Scientist: What is the target, and what is its binding site like?

Colleague: It is a Complex 1 LYR protein domain-containing protein from land plants, possibly just one domain of it. The site is mostly helical, mixing hydrophobic side chains with polar and charged ones.

Scientist: The target sequence is: MAGVAAPSPTRTRELFRTLLREGRKFSNYNVREYVKRRTIEGFKENKNVSDPSALAAAYDYGVKQLEIIKRQVIVYNLYAPAVKNIMDLKISKPTTS

The starting design, an 81-residue minibinder, is: PSPSAIFEERMNAVLNAKTEKERKKRFKKLKEAAKSLIDAAKGSSKPLAKKFASIDVDEFDEDNLLTLIFMFQALIALLNN

Predicted complex (target, then binder):
């Protein structure tokens, strides 16, 4: 399929900042460092890429990773005071914090 | 070492893997530790822990690493109480 446009530099920078911001929300040190490392490595690997289709694919991958991270942060943070409260996620309503 | 300690050790090994090949190998070992925790859940007297027994660990892939980690940390907390 032809015509996939590269993301703008502004959209790419916003995705990078958002990934880092969401990743900092994890309380587990190794998870925070893992997400930070993978985010930085992913953007460094694409720093010199000029092909619009390759840049679009990398951006889409980053968006998918952001969706995964947001879901995991929400689950963890809603029940973070005790890991045992994660079990109630299947039957719990979204909380007001 | 306890099953909980084995899971956490393998969890950290996956998180710190430097190559895709090593990460895949370590992820397989993490899934083995997760299956051992499911066996413990089947034997638990706690109803909430027993609900974990229906989890199909083999359906997880590396893109779901964090989901697997969080679910099994919750199970560990239930088994240790």
């Amino acid at each position: 399929m032809a015509g996939v446009a590269a993301p703008s530099p502004t959209r790419t920078r916003e995705l990078f900042r958002t990934l880092l911001r969401e990743g900092r929300k994890f309380s587990n040190y190794n998870v925070r460092e893992y997400v930070k490392r993978r985010t930085i490595e992913g953007f460094k690997e694409n720093k010199n890429v000029s092909d619009p289709s390759a840049l679009a694919a990398a951006y889409d991958y980053g968006v998918k990773q952001l969706e995964i991270i947001k879901r995991q942060v929400i689950v963890y943070n809603l029940y973070a005071p005790a890991v045992k409260n994660i079990m109630d996620l299947k039957i719990s309503k979204p909380t007001t914090s | 070492p306890s099953p909980s300690a084995i899971f956490e050790e393998r969890m950290n090994a996956v998180l710190n893997a430097k190559t895709e090949k090593e990460r895949k190998k370590r992820f397989k070992k993490l899934k083995e530790a997760a299956k051992s925790l499911i066996d413990a859940a089947k034997g638990s007297s706690k109803p909430l822990a027993k609900k974990f027994a229906s989890i199909d660990v083999d359906e997880f892939d590396e893109d779901n690493l964090l989901t697997l980690i969080f679910m099994f940390q919750a199970l560990i907390a239930l088994l240790n109480n």

How are mutations judged?

Colleague: Each variant is made from the best design so far, the baseline, and compared with it. All structures and outcomes are computed predictions, with no experimental confirmation.

Scientist: Does changing the binder's Phe70 to Tyr help or hurt?

Colleague: Neither, by prediction, so the baseline stays. Phe70, in helix 4, rests against target Tyr76. With the added hydroxyl, the binder cannot be placed reliably, so contacts don't explain the tie.

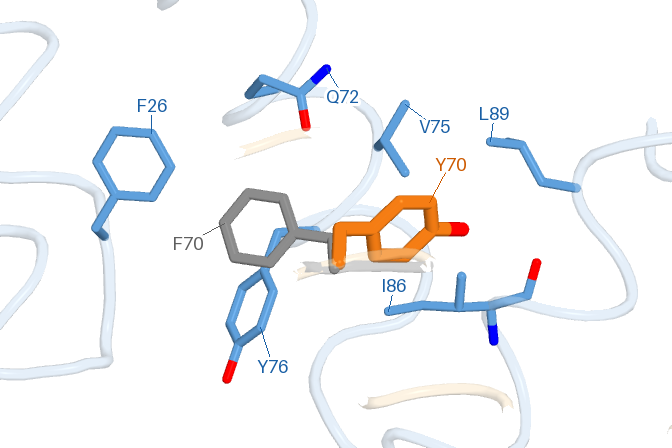
Phe70 to Tyr, overlaid on the earlier pose, with the old side chain gray, the new one orange, and target residues including Gln72, Val75 and Tyr76 blue. Dashes in these pictures mark polar contacts in a single prediction; only those that persist from model to model count as bonds in the text.

Scientist: Would a Leu75 to Val variant outcompete the baseline?

Colleague: Plausibly not; they are predicted to be evenly matched. Neither side chain at this helix 4 position keeps contact with the target, which may be why shortening it matters little.

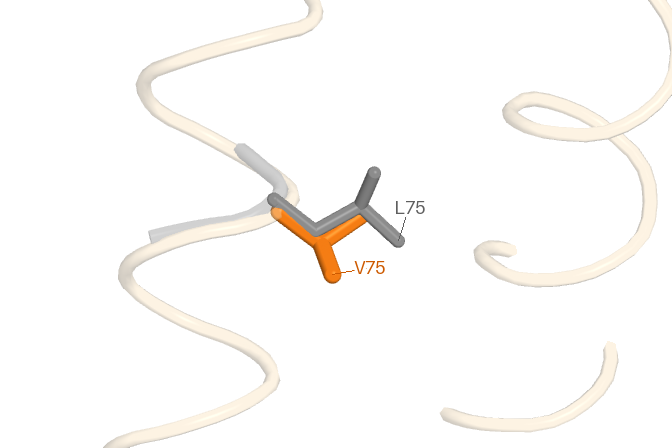
Leu75 to Val, with the old binder overlaid on the new pose and no target residue close enough to draw.

Scientist: Can a variant combining Phe52 to Ile, Thr67 to Ser, Phe70 to Tyr and Gln73 to Leu out-bind the baseline?

Colleague: No, it is predicted to fall short. In the baseline, Phe52 in helix 3 has no stable target contact. In helix 4, Thr67 hydrogen-bonds to target Gln72, Phe70 meets target Tyr76, and Gln73 grazes target Val83. The variant's placement is uncertain, and no single mutation can take the blame.

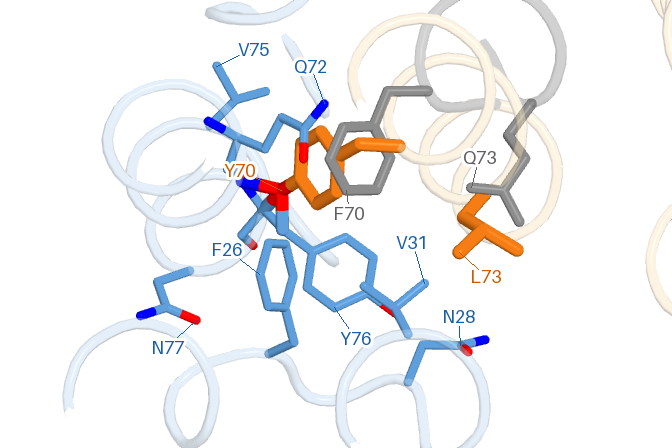
Phe70 to Tyr and Gln73 to Leu, with target residues including Phe26, Gln72 and Tyr76.

Scientist: Is the effect of binder Leu15 to Trp on affinity positive, negative or null?

Colleague: Negative, as modelled. Leu15, in helix 1, nestles against target Asn30, Val31 and Tyr34, while its backbone hydrogen-bonds to target Arg37. Tryptophan leaves no dependable pose, perhaps because its double ring is too bulky there.

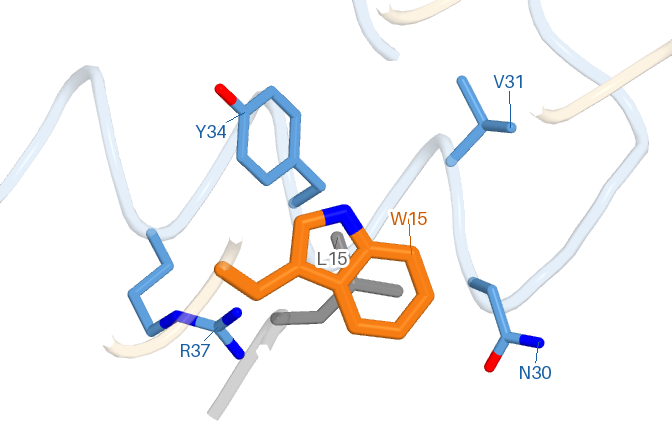
Leu15 to Trp, with target Asn30, Val31, Tyr34 and Arg37.

Scientist: Is the Phe70 to Leu variant predicted to be an improvement?

Colleague: No, roughly equal. Leucine leans on target Tyr76 just as phenylalanine does, suggesting that this contact doesn't require an aromatic ring. The baseline keeps Phe70.

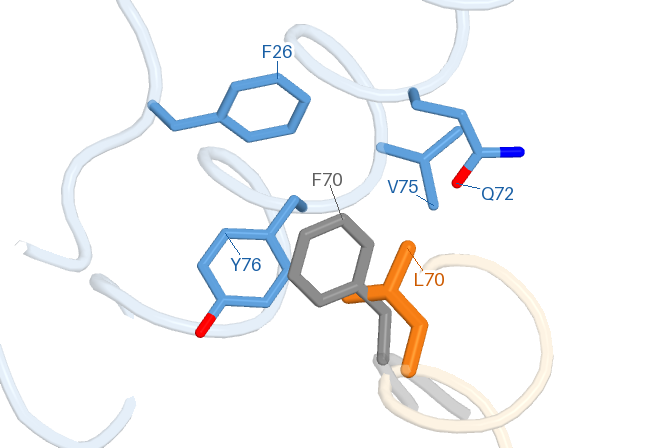
Phe70 to Leu, with target Phe26, Gln72, Val75 and Tyr76.

Scientist: Is Leu48 to Glu worth making in the binder?

Colleague: Not for binding; no change is expected. This helix 3 position has no lasting target contact before or after, so the new charge seems to have no partner there.

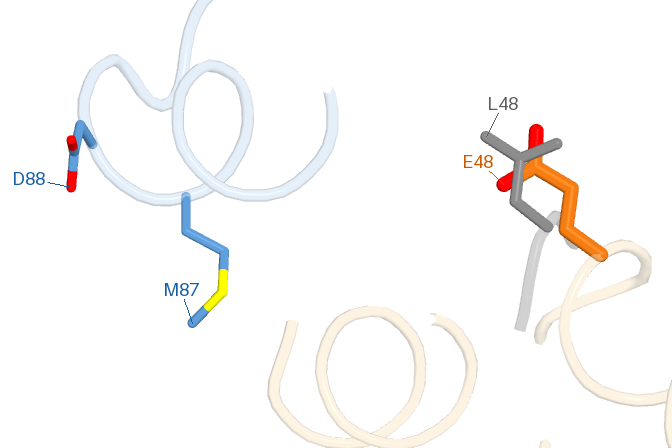
Leu48 to Glu, with target Met87 and Asp88.

Scientist: Does binder Leu65 to Lys help or hurt?

Colleague: It hurts predicted binding. Leu65, in helix 4, lies against target Tyr34, whereas the lysine variant has no reliable placement. A flexible, charged side chain is probably a poor substitute for leucine's compact hydrophobic surface.

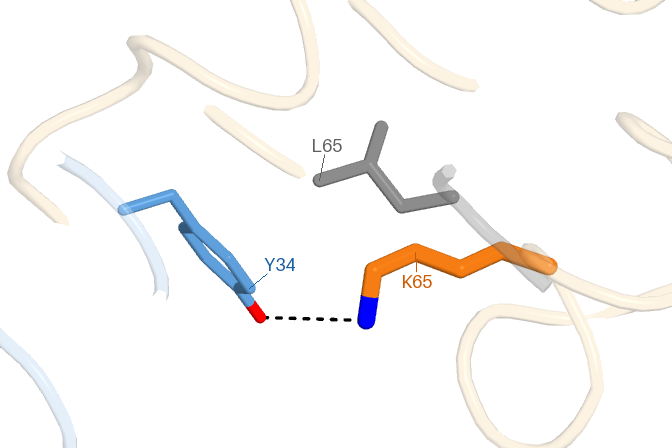
Leu65 to Lys, with target Tyr34.

Scientist: Would a variant with Leu15 to Trp, Leu48 to Phe, Leu66 to Ser and Asn81 to Thr outcompete the baseline?

Colleague: No, it is predicted to lose. Leu48 and the terminal Asn81 have no regular target partners, but Leu15 sits against target Asn30, Val31 and Tyr34, and Leu66, in helix 4, against target Phe26, Val31 and Gln72. The new pose is uncertain. Leu15 to Trp is unfavorable alone and may contribute, but the effects can't be separated here.

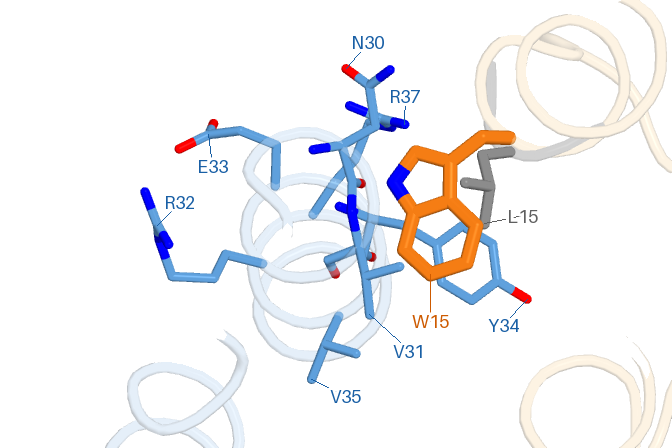
Leu15 to Trp, overlaid on the earlier pose, with target residues including Asn30, Val31, Tyr34 and Arg37.

Scientist: Can a Gln73 to Glu variant out-bind the baseline?

Colleague: No, it ties in the prediction. Glutamine only brushes target Val83, and glutamate holds no contact, so there is apparently little to lose.

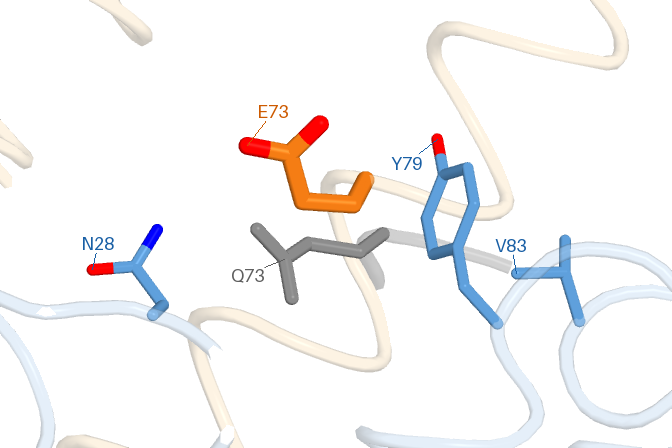
Gln73 to Glu, with target Asn28, Tyr79 and Val83.

Scientist: Is the effect of binder Gly43 to Lys positive, negative or null?

Colleague: Null, for computed affinity. Lysine generally suits a helix better than glycine, but neither engages the target from this spot in helix 2.

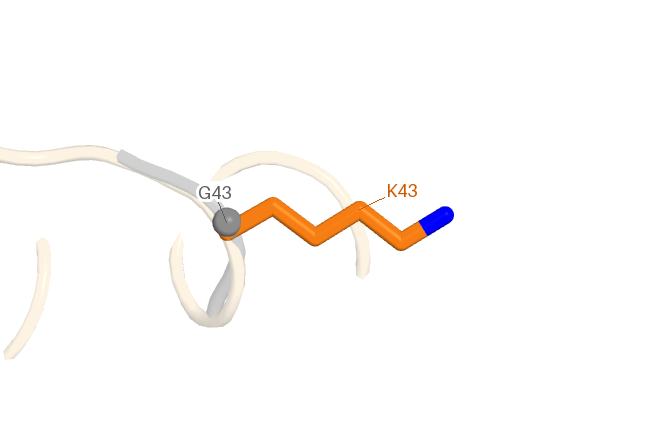
Gly43 to Lys, with the old binder overlaid on the new pose and no target residue near enough to show.

Scientist: Is the Leu15 to Tyr variant predicted to improve on the baseline?

Colleague: No, it is a step backward. Leucine's fit against target Asn30, Val31 and Tyr34 gives way to an uncertain pose. Tyrosine and tryptophan both fare worse, which suggests too little room for a large ring.

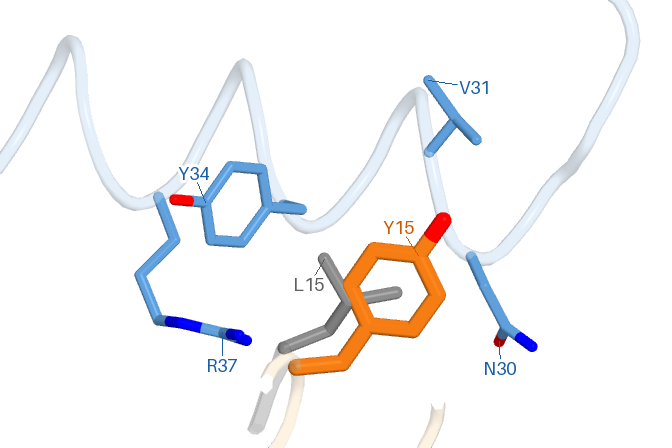
Leu15 to Tyr, with target Asn30, Val31, Tyr34 and Arg37.

Scientist: What about Phe52 to Trp in the binder? Worth it?

Colleague: Not for binding, which is expected to stay about the same. Neither residue holds on to the target. The pose shifts, parting binder Leu66 from target Phe26 and binder Phe70 from target Tyr76, and the contacts don't explain why that costs so little.

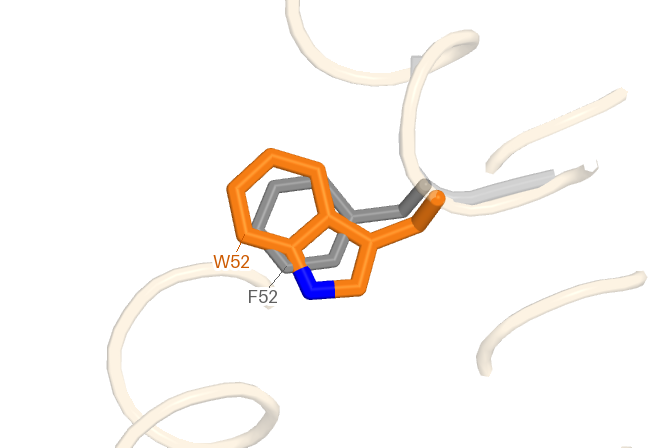
Phe52 to Trp, with the old binder overlaid on the new pose and no target residue within drawing range.

Scientist: Does binder Leu66 to Ala help or hurt?

Colleague: It hurts, by prediction. Leucine reaches target Phe26, Val31 and Gln72, while the alanine variant cannot be positioned with confidence. A methyl group is probably too small to cover that largely hydrophobic patch. The starting design is still the baseline.

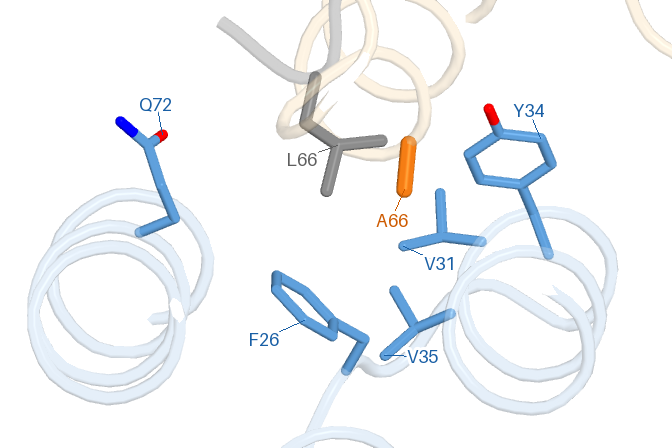
Leu66 to Ala, with target residues including Phe26, Val31 and Gln72.

Scientist: Would an Asn16 to Gln variant outcompete the baseline?

Colleague: Yes, the prediction suggests it would, and it becomes the baseline. Asn16, in helix 1, only skims target Arg37, whereas glutamine hydrogen-bonds to target Asn30. The extra methylene plausibly brings the amide within reach. Binder Asp63, in a loop, also gains contact with target Tyr61.

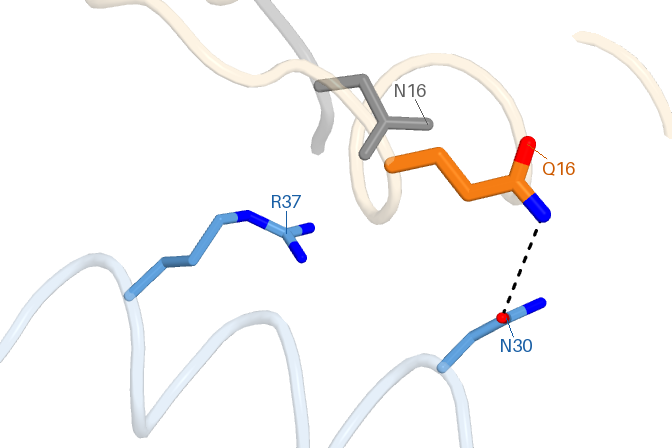
Asn16 to Gln, with target Asn30 and Arg37.

Scientist: Can a variant with Val14 to Ala, Phe70 to Val, Gln73 to Asn and Asn80 to His out-bind that baseline?

Colleague: Yes, as modelled it can, and all four mutations carry forward. In helix 1, Ala14 gives up valine's faint contact with target Tyr34. Baseline Phe70 lies against target Val75, Tyr76 and Tyr79, while Val70 meets target Gln72, Val75 and Tyr76. Position 73 trades light contact with target Tyr76 and Val83 for equally light contact with Tyr76 and Tyr79. Position 80, late in helix 4, has no stable partner either way.

The pose shifts, bringing binder Ala74 and Ala77 against target Tyr79. Binder Glu20 leaves the like-charged target Glu45, while binder Arg23 loses its packing against target Arg38 and its salt bridge to target Glu41. Helix 4 may sit better, but no one mutation can be credited.

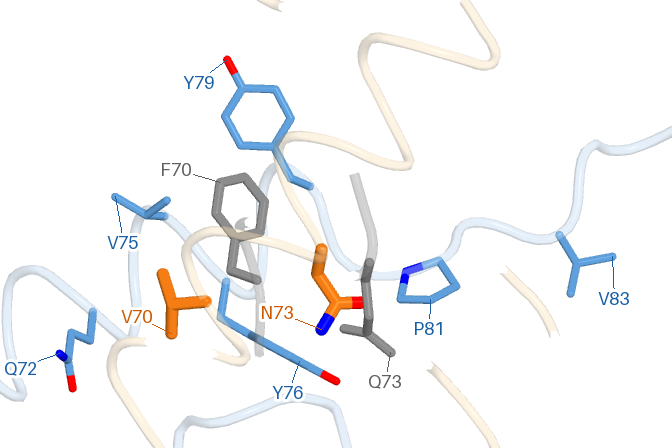
Phe70 to Val and Gln73 to Asn, with target residues including Gln72, Val75, Tyr76 and Tyr79.

Scientist: Is the effect of binder Glu8 to Ile on affinity positive, negative or null?

Colleague: Positive, with a large predicted gain, making this the baseline. Glu8, in helix 1, has no settled target contact, but isoleucine fits against target Val83 and Met87. Covering those hydrophobic side chains, which a carboxylate suits poorly, likely explains the gain. Binder Arg23 also regains its salt bridge to target Glu41, and binder Asn73 settles against target Val83, though binder Thr67 loses its hydrogen bond to target Gln72.

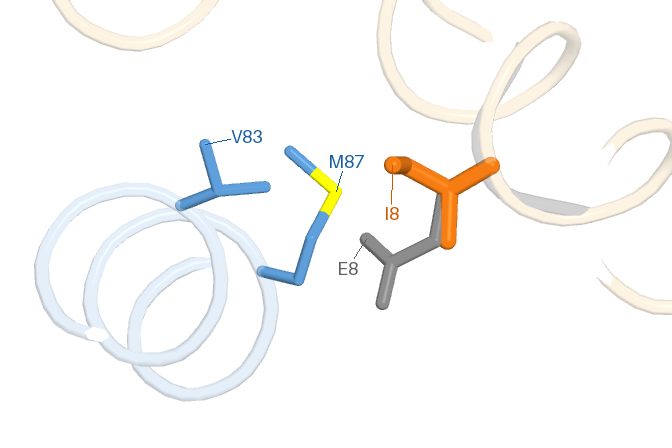
Glu8 to Ile, with target Val83 and Met87.

Scientist: Is reverting binder His80 to Asn predicted to be an improvement?

Colleague: No, a step backward, so histidine stays. In this baseline, His80 rests on target Ile86 and hydrogen-bonds to target Lys90. Asparagine keeps neither contact, perhaps for lack of reach and ring surface. Binder Asn73 also loses target Val83, although binder Thr67 recovers its bond to target Gln72.

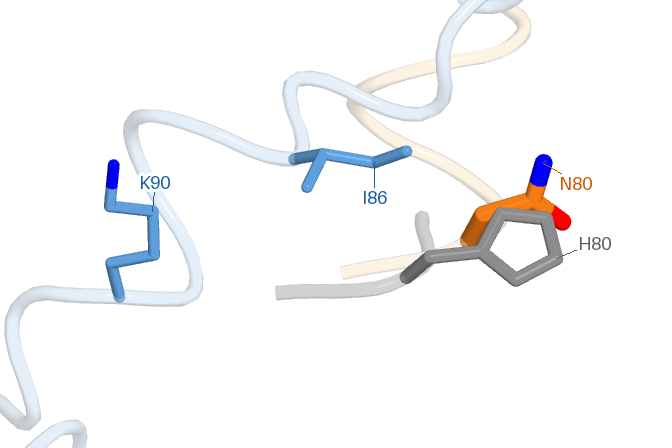
His80 to Asn, with target Ile86 and Lys90.

Scientist: Is Leu66 to Ser, on its own, worth making in the binder?

Colleague: Probably not; binding is predicted to fall sharply. Leucine's contact with target Phe26 is replaced by a hydrogen bond from serine to target Gln72. Binder Thr67 also bonds to that glutamine, while binder Asn73 loses target Val83. As with alanine, lost hydrophobic bulk is the likely cause, and the new hydrogen bonds don't appear to compensate.

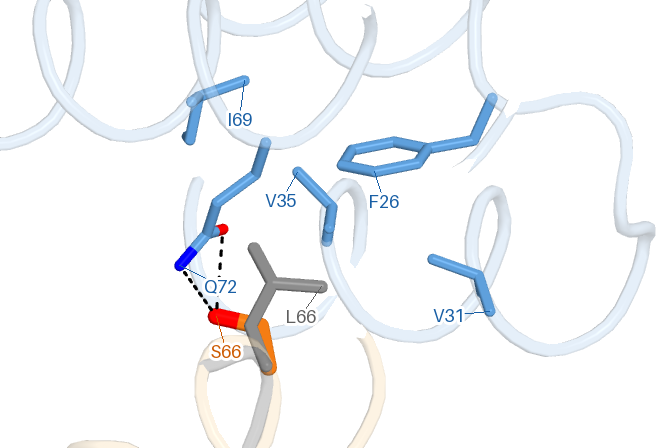
Leu66 to Ser, with target residues including Phe26, Val31 and Gln72.

Scientist: Which design is best overall?

Colleague: The one carrying Glu8 to Ile, Val14 to Ala, Asn16 to Gln, Phe70 to Val, Gln73 to Asn and Asn80 to His. It is predicted to bind far better than the start, with a confidently modelled interface.

Its sequence is: PSPSAIFIERMNAALQAKTEKERKKRFKKLKEAAKSLIDAAKGSSKPLAKKFASIDVDEFDEDNLLTLIVMFNALIALLHN

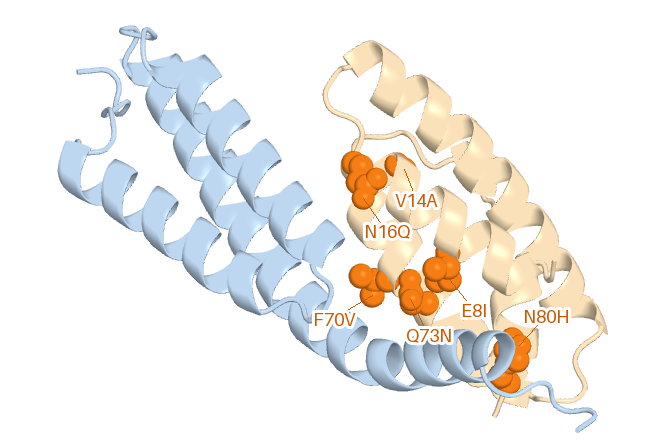
The whole final complex, with the target pale blue, the binder pale orange, and side chains that differ from the start as orange spheres.

Scientist: So what does this target want from a binder?

Colleague: The predictions favor medium-sized hydrophobic side chains on binder helices 1 and 4: Ile8 against target Val83 and Met87, Leu15 against target Val31 and Tyr34, Leu65 against target Tyr34, and Leu66 against target Phe26. Binder position 70 seems more tolerant, meeting target Tyr76 as phenylalanine, leucine or valine. Further along, binder Ala74 and Ala77 meet target Tyr79, and binder Asn73 and Ile76 meet target Val83.

Around these, they favor polar groups that reach a partner: Gln16 joining binder Asn12 at target Asn30, and His80 at target Ile86 and Lys90. Salt bridges link binder Arg23 to target Glu41 and binder Asp63 to target Arg38, though no variant tests them directly.

In the binder, the predictions argue against large aromatics at 15, lysine at 65, small side chains at 66, and returning to glutamate at 8 or asparagine at 80. Single changes at 43, 48, 52 and 75, which lack stable target contacts, bring no expected gain.